The starting design is a nanobody that rests its CDR2 and CDR3 loops on the strands and loops of a DUF4873 domain-containing protein from Nocardia. All structures and binding effects described here are computed, not measured.

Target: MRRHGRPKPHHFDITVAADRHPDHDYTGPAVLDLPGAEYSVLATLTGHLDPIDGRYHWYGRLDPTETTTLPEPTRASAFLVLPGREPAAAHLTERDPWGNLRVTGIGTPPFALEA

Starting nanobody: QVKLEESGGGLVQAGGSLRLSCAASERNPDTSYEAWFRQAPGAEREFVAVIIRDSGRTYYADSVKGRFTISRDNAKVTVYLQMNNLKREDTAVYFCAVALASDDFRDASDYDYWGQGTQVTVSS

Backbone model:
Amino acid sequence: MRRHGRPKPHHFDITVAADRHPDHDYTGPAVLDLPGAEYSVLATLTGHLDPIDGRYHWYGRLDPTETTTLPEPTRASAFLVLPGREPAAAHLTERDPWGNLRVTGIGTPPFALEA
Amino acid sequence: QVKLEESGGGLVQAGGSLRLSCAASERNPDTSYEAWFRQAPGAEREFVAVIIRDSGRTYYADSVKGRFTISRDNAKVTVYLQMNNLKREDTAVYFCAVALASDDFRDASDYDYWGQGTQVTVSS
Repeated sequence: MRRHGRPKPHHFDITVAADRHPDHDYTGPAVLDLPGAEYSVLATLTGHLDPIDGRYHWYGRLDPTETTTLPEPTRASAFLVLPGREPAAAHLTERDPWGNLRVTGIGTPPFALEA
Repeated sequence: QVKLEESGGGLVQAGGSLRLSCAASERNPDTSYEAWFRQAPGAEREFVAVIIRDSGRTYYADSVKGRFTISRDNAKVTVYLQMNNLKREDTAVYFCAVALASDDFRDASDYDYWGQGTQVTVSS
């Protein structure tokens, strides 16, 4: 598990050159699957292996794309699917002032684990 | 207490088909996942397929995609696994399982209720 002491930005780094930090494991397109609906999003995700439960915990932010407004968080089953990868069960927790959704999960993350 | 009972296993030739059933003793409204796992001799139990309770969406292990179909009959409280184009590597004991948690449907440790298993043997 990599650690770093740099502060993380509170918003997605939409100007890839403006505030890049090596603190994200994935930034890119994804699909948020909800019952009866799917949403194209820009996902910014990271995670860690939790030493207490021995499981991987992942989390981040889902930004709407050009024409998409994201729904309010629900308790419905949600899944996050990255291009060419298996879906991961996701929990939507809150919506920030910019209309982005906060997301968490436990277990196999939707992104590849890398050094 | 939910009890799960698998049926439909047996001996089948490679290329053949089987349909497994998993009957539940009662409905559990807190169910999140209904799934099939399998275990070959000397191997760990591995994920095969899941159906998500509130959406009906299904997901499959790569090794069975396009060949297996999970489905549910809510009236009978029964989950099925239709297995087509069976291969020798599909030989295993098949277990149905139910999870109340909604963390990782591929992780057997997230499942709360398990059947006793039904043997599927695929002959060459």

Numbering runs sequentially along each chain, without an antibody scheme. The binder's CDR2 lies over target Pro35, Ser77 and Phe79, while CDR3 reaches target Arg55, Glu86 and Ile106 to Thr108. Each trial edits the binder and is compared with the reference, the best design so far.

## Trial 1

What follows from p.Tyr33Phe/p.Arg57Tyr/p.Asp103Leu? Tyr33, in CDR1, grazes target Phe79 and Ala89. Arg57 contacts target Asp33 and hydrogen-bonds to the Leu34 backbone, and Asp103 rests on target Ile106.

Result: The modelled interaction gets much weaker, with no reliable pose. Each edit removes polar groups or charge, but their effects cannot be separated.

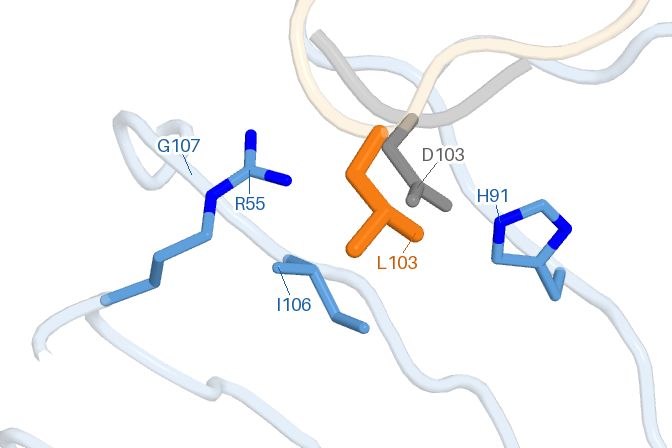
p.Asp103Leu overlaid on the reference pose near target Arg55, His91 and Ile106, with the old side chain gray, the new orange and the target blue. The close-ups each come from a single predicted structure, whose polar contacts are dashed; the text follows the consensus of the predictions, so the two can differ.

## Trial 2

How does p.Tyr33Phe/p.Asp103Ser fare, shedding the hydroxyl near target Phe79 and shortening the side chain on target Ile106?

Result: It badly underperforms in silico and finds no settled position. Serine may be too short to cover Ile106, though Phe33 could also be responsible.

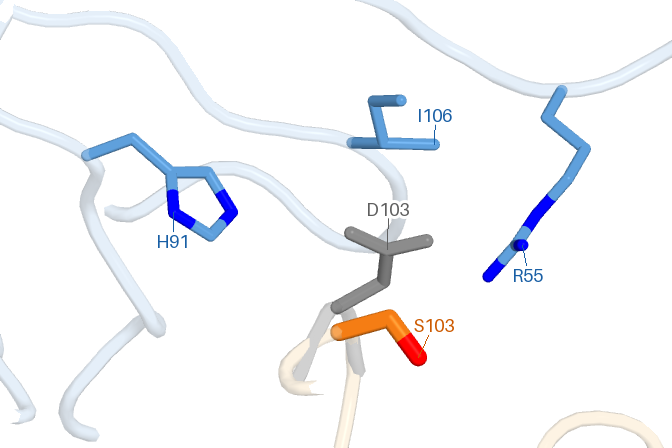
p.Asp103Ser overlaid on the reference pose near target His91 and Ile106.

## Trial 3

What about p.Tyr33Ala/p.Asp103Leu/p.Asp110Gly? Besides the contacts with target Phe79, Ala89 and Ile106, this involves Asp110's salt bridge to target Arg55.

Result: The combination is predicted to diminish binding sharply, leaving placement uncertain. Losing an aromatic ring and a charge pair could both contribute.

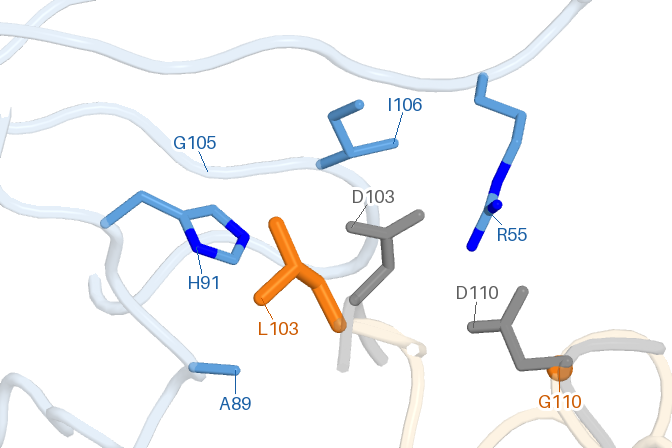
p.Asp103Leu/p.Asp110Gly overlaid on the reference pose near target Arg55 and Ile106.

## Trial 4

What does p.Ser55His/p.Asp104Glu do? Ser55 sits against target Pro35, while Asp104 touches target Gly107 and hydrogen-bonds to the Thr108 backbone and side chain.

Result: A far weaker binder is expected, without a dependable pose. Glutamate keeps the charge, but its extra length may misalign those bonds.

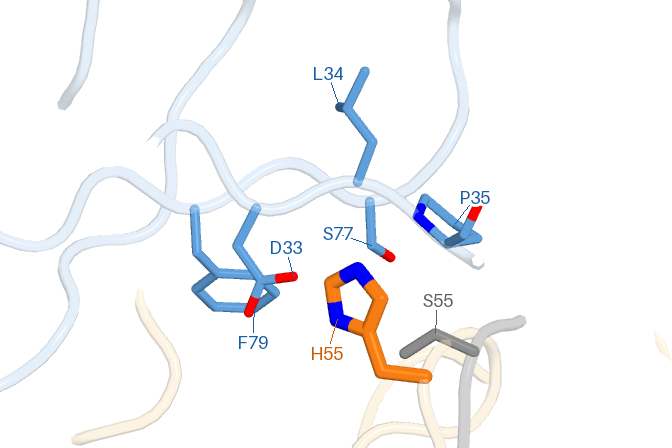
p.Ser55His beside target Pro35 and Ser77.

## Trial 5

How does p.Ile52Val/p.Asp103Ser compare, trimming the side chains that meet target Phe79 and Ile106?

Result: The modelled interaction gets much weaker, and no clear arrangement emerges. Both shorter residues may leave gaps against these hydrophobic strand positions.

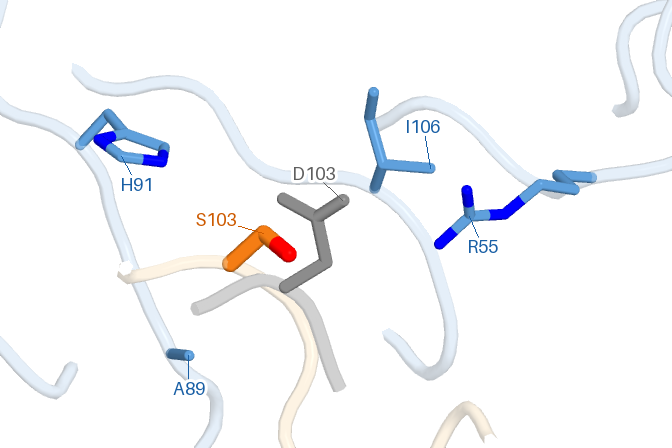
p.Asp103Ser near target His91 and Ile106.

## Trial 6

What comes of p.Ile52Glu/p.Tyr59Asn/p.Asp110Tyr? Ile52 and Tyr59 lean on target Phe79, Tyr59 also meets target Pro87, and Asp110 pairs with target Arg55.

Result: The variant falls far below the reference in silico, with no trustworthy pose. Polar groups probably suit the Phe79 patch poorly, and tyrosine cannot form a salt bridge.

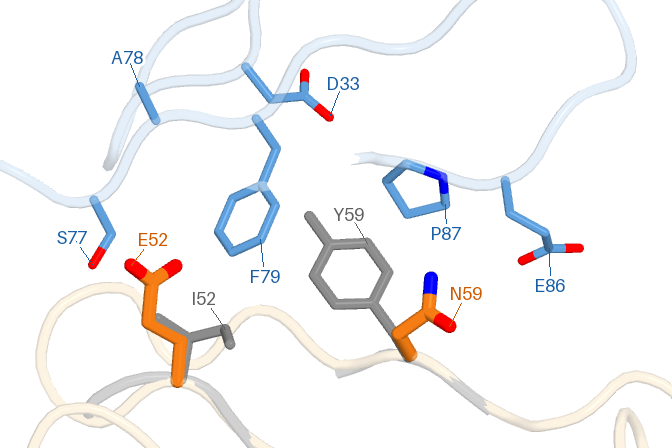
p.Ile52Glu/p.Tyr59Asn overlaid on the reference pose near target Phe79 and Pro87.

## Trial 7

What happens with p.Asp54Tyr/p.Asp104Ser? These aspartates hydrogen-bond to target Ser77 and Thr108 respectively, each engaging both backbone and side chain.

Result: Predicted binding drops steeply, and docking is unresolved. A hydroxyl may be a poor substitute for a carboxylate's two accepting oxygens.

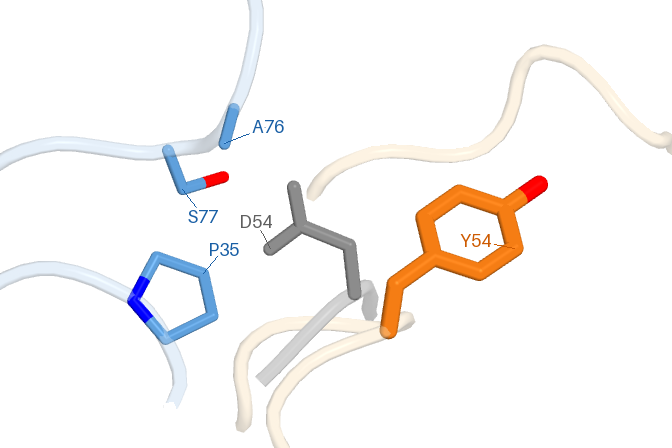
p.Asp54Tyr overlaid on the reference pose near target Ala76 and Ser77.

## Trial 8

How does p.Tyr33Trp/p.Asp103Asn fare, enlarging the ring that skims target Phe79 and Ala89 and neutralizing the residue on target Ile106?

Result: The pair is predicted to boost binding and becomes the reference. Trp33 packs against Ala89, and Asn103 retains Ile106. The larger ring may fill space, while the amide keeps aspartate's shape without charge beside a hydrophobic residue. Neither edit is tested alone.

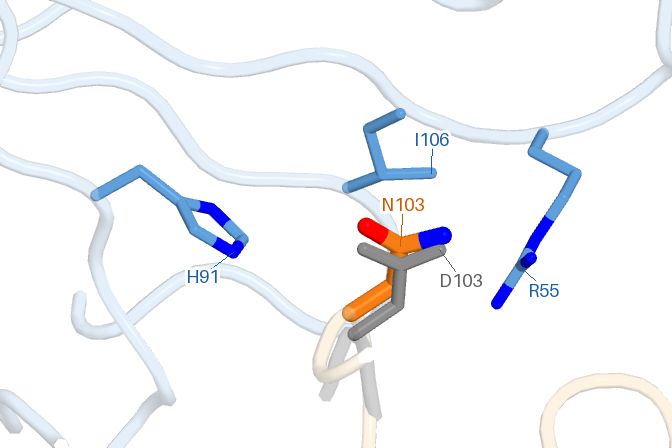
p.Asp103Asn near target His91 and Ile106.

## Trial 9

What does p.Ser55Asp/p.Phe105Gly bring? Ser55 adjoins target Pro35, and Phe105 lies against target Phe79.

Result: The modelled interaction gets far weaker, with no convincing pose. Glycine removes aromatic packing and may loosen CDR3, while aspartate puts charge beside a nonpolar ring.

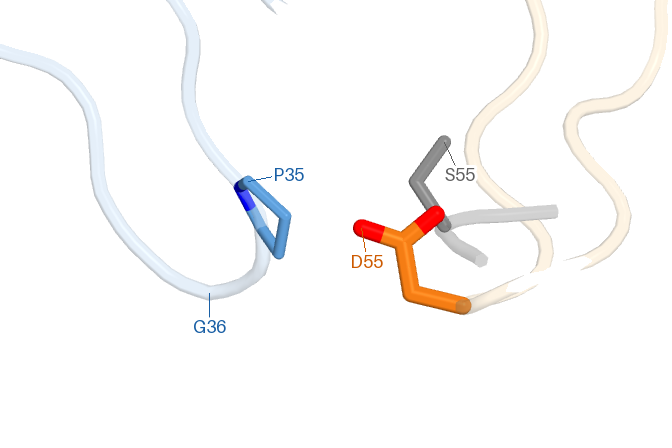
p.Ser55Asp beside target Pro35 and Gly36.

## Trial 10

What about p.Asp54Leu/p.Arg106Asn? Asp54 bonds to target Ser77, and in this reference Arg106 hydrogen-bonds to the target's Pro87 backbone.

Result: This variant is expected to be a much weaker binder and has no firm placement. Leucine's side chain cannot hydrogen-bond, and asparagine may lack arginine's reach.

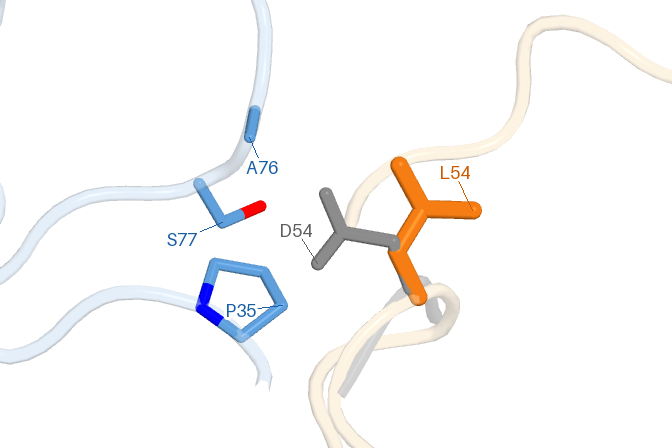
p.Asp54Leu overlaid on the reference pose near target Ala76 and Ser77.

## Trial 11

What is the effect of p.Ala101Ser/p.Ala108Pro, at CDR3 positions with no persistent target contact?

Result: The variant outperforms the reference in silico and replaces it. Neither new residue steadily touches the target, though binder Arg57 gains a hydrogen bond to the target's Ala37 backbone. Proline might stiffen CDR3, but direct contacts do not explain the gain.

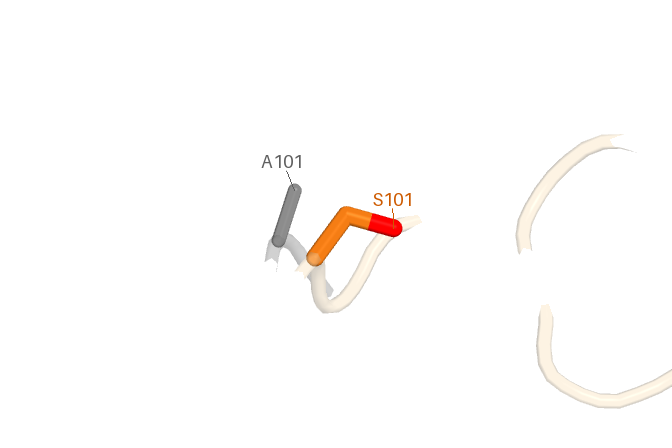
p.Ala101Ser, with no target residue close enough to draw.

## Trial 12

How does p.Asp54Leu/p.Asp104Tyr compare, exchanging the partners of target Ser77 and Thr108 for bulkier residues?

Result: It is predicted to diminish binding greatly, and the pose is indeterminate. Both target loops probably prefer compact hydrogen-bond acceptors.

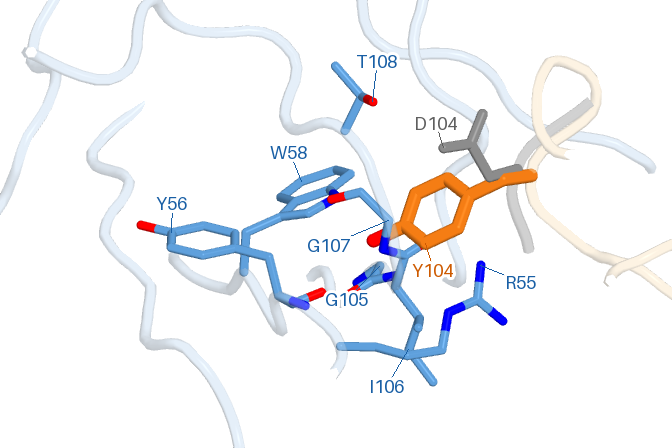
p.Asp104Tyr overlaid on the reference pose near target Gly107 and Thr108.

## Trial 13

What follows from p.Trp33Tyr/p.Asp54Glu/p.Asn103Asp? Trp33 now contacts target Phe79 and Ala89, Asp54 holds target Ser77, and Asn103 meets target Ile106.

Result: The design underperforms heavily in silico, lacking a credible pose. Two edits undo trial 8, yet the starting design docks with those residues, so suspicion also falls on Glu54's extra length.

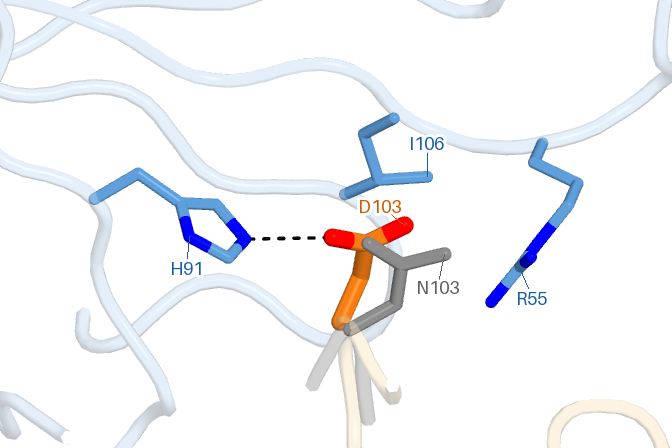
p.Asn103Asp near target His91 and Ile106.

## Trial 14

What does p.Ser102Gly/p.Arg106Lys do? Ser102 hydrogen-bonds to target His91 through backbone and side chain, and Arg106 bonds to the target's Pro87 backbone.

Result: The modelled interaction gets weaker. Gly102 only brushes His91, while Lys106 forms a salt bridge with target Glu86. That charge pair apparently cannot repay the lost hydrogen bonds.

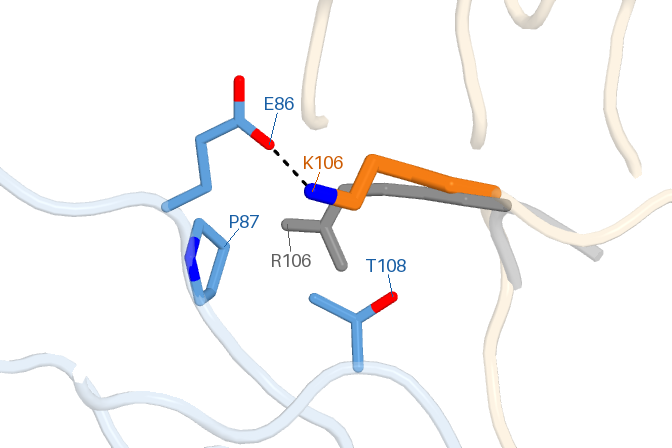
p.Arg106Lys near target Glu86 and Pro87.

## Trial 15

How about p.Asp54Thr/p.Phe105Leu, altering the bonding partner of target Ser77 and the ring covering target Phe79 and Pro87?

Result: Much weaker binding is predicted, with no consistent docking. Threonine lacks the carboxylate and leucine offers no flat face, so either could matter.

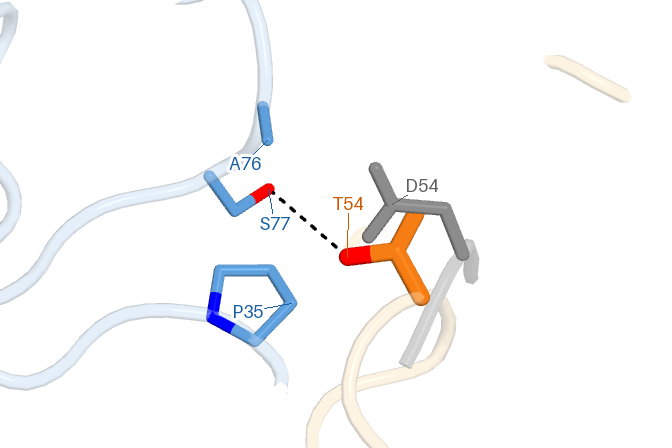
p.Asp54Thr near target Ala76 and Ser77.

## Trial 16

What comes of p.Arg57Lys/p.Asp110Tyr? Arg57 now forms salt bridges with target Asp33 and Glu38 and bonds to the Leu34 and Ala37 backbones. Asp110 pairs with target Arg55.

Result: This is expected to be a far weaker binder. Lys57 retains only Asp33, and Tyr110 packs against target Arg55 and Ile106 without a salt bridge. Binder Asp104 gains a backbone bond to target Ile106, but binder Ser102 loses a bond to target His91 and binder Phe105 leaves target Pro87. The polar losses probably outweigh the gains.

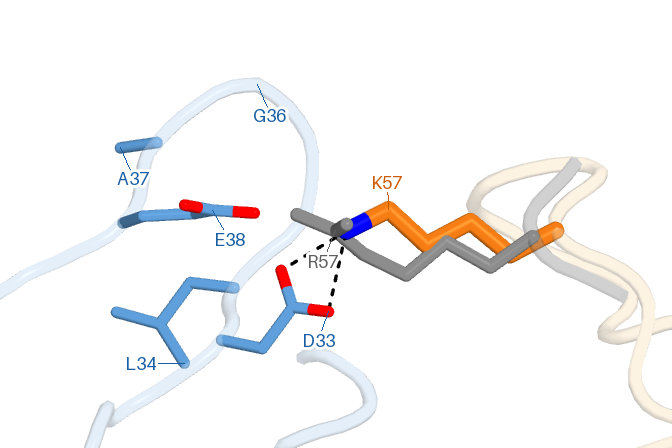
p.Arg57Lys near target Asp33, Leu34, Ala37 and Glu38.

## Trial 17

How does p.Ser32Val/p.Tyr59Leu/p.Phe105Trp fare? Ser32 has no lasting target contact, while Tyr59 and Phe105 both lie on target Phe79 and Pro87.

Result: The modelled interaction gets stronger, and these edits are kept. Val32 still makes no steady contact, and Leu59 retains Pro87. Trp105 packs against target Glu86 and Pro87 and bonds to the Pro87 backbone, plausibly through its ring NH. Binder Arg57 shifts onto target Pro87, giving up its backbone bonds and its packing on target Asp33. A smaller residue at 59 may make room for tryptophan, but no edit is isolated.

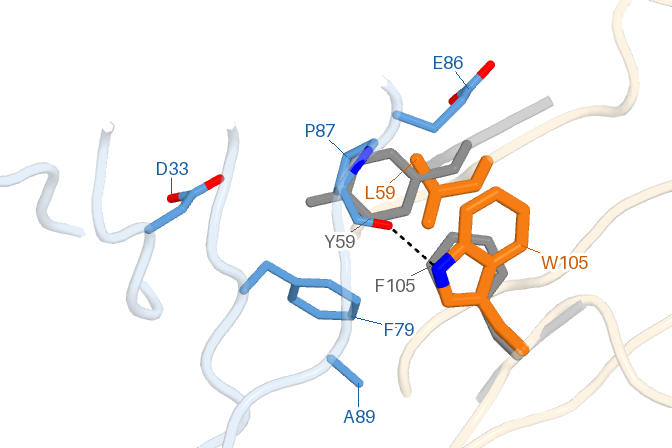
p.Tyr59Leu/p.Phe105Trp near target Phe79, Glu86 and Pro87.

## What this target wants

The best design comes from trial 17, carries the edits of trials 8 and 11, and is predicted to bind far more strongly than the start.

Final nanobody: QVKLEESGGGLVQAGGSLRLSCAASERNPDTVWEAWFRQAPGAEREFVAVIIRDSGRTLYADSVKGRFTISRDNAKVTVYLQMNNLKREDTAVYFCAVALSSNDWRDPSDYDYWGQGTQVTVSS

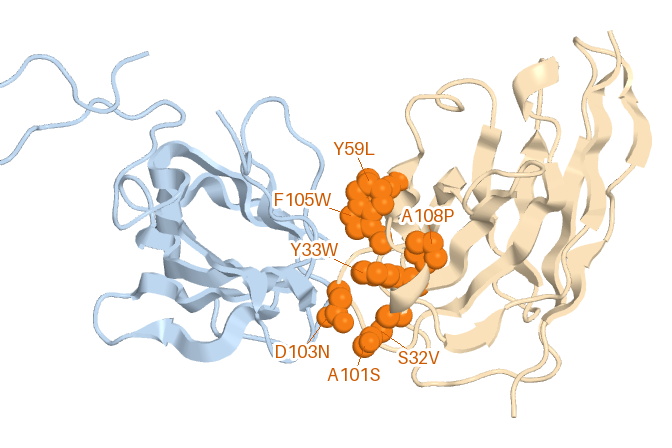
The final complex, with the target pale blue, the binder pale orange and side chains that differ from the start as orange spheres.

Because edits always come in groups, preferences at single positions remain inferences. The predictions favor hydrophobic binder residues over the target's Phe79, Pro87 and Ala89: Ile52, Leu59, Trp33 and Trp105. Around them, they favor short hydrogen-bonding side chains, with binder Asp54 at target Ser77 and binder Asp104 at target Thr108. Binder Ser55, Ser102 and Asn103 provide compact polar partners for target Pro35, His91 and Ile106 respectively.

The favored charge pairs set binder Asp107 and Asp110 against target Arg55, binder Arg57 against target Asp33, and framework Lys65 against target Glu86. The predictions disfavor replacing binder Asp54, Asp104 or Asp110, even with glutamate at the first two, shrinking the aromatics at binder positions 33 and 105, and exchanging binder Arg57 or Arg106 for lysine.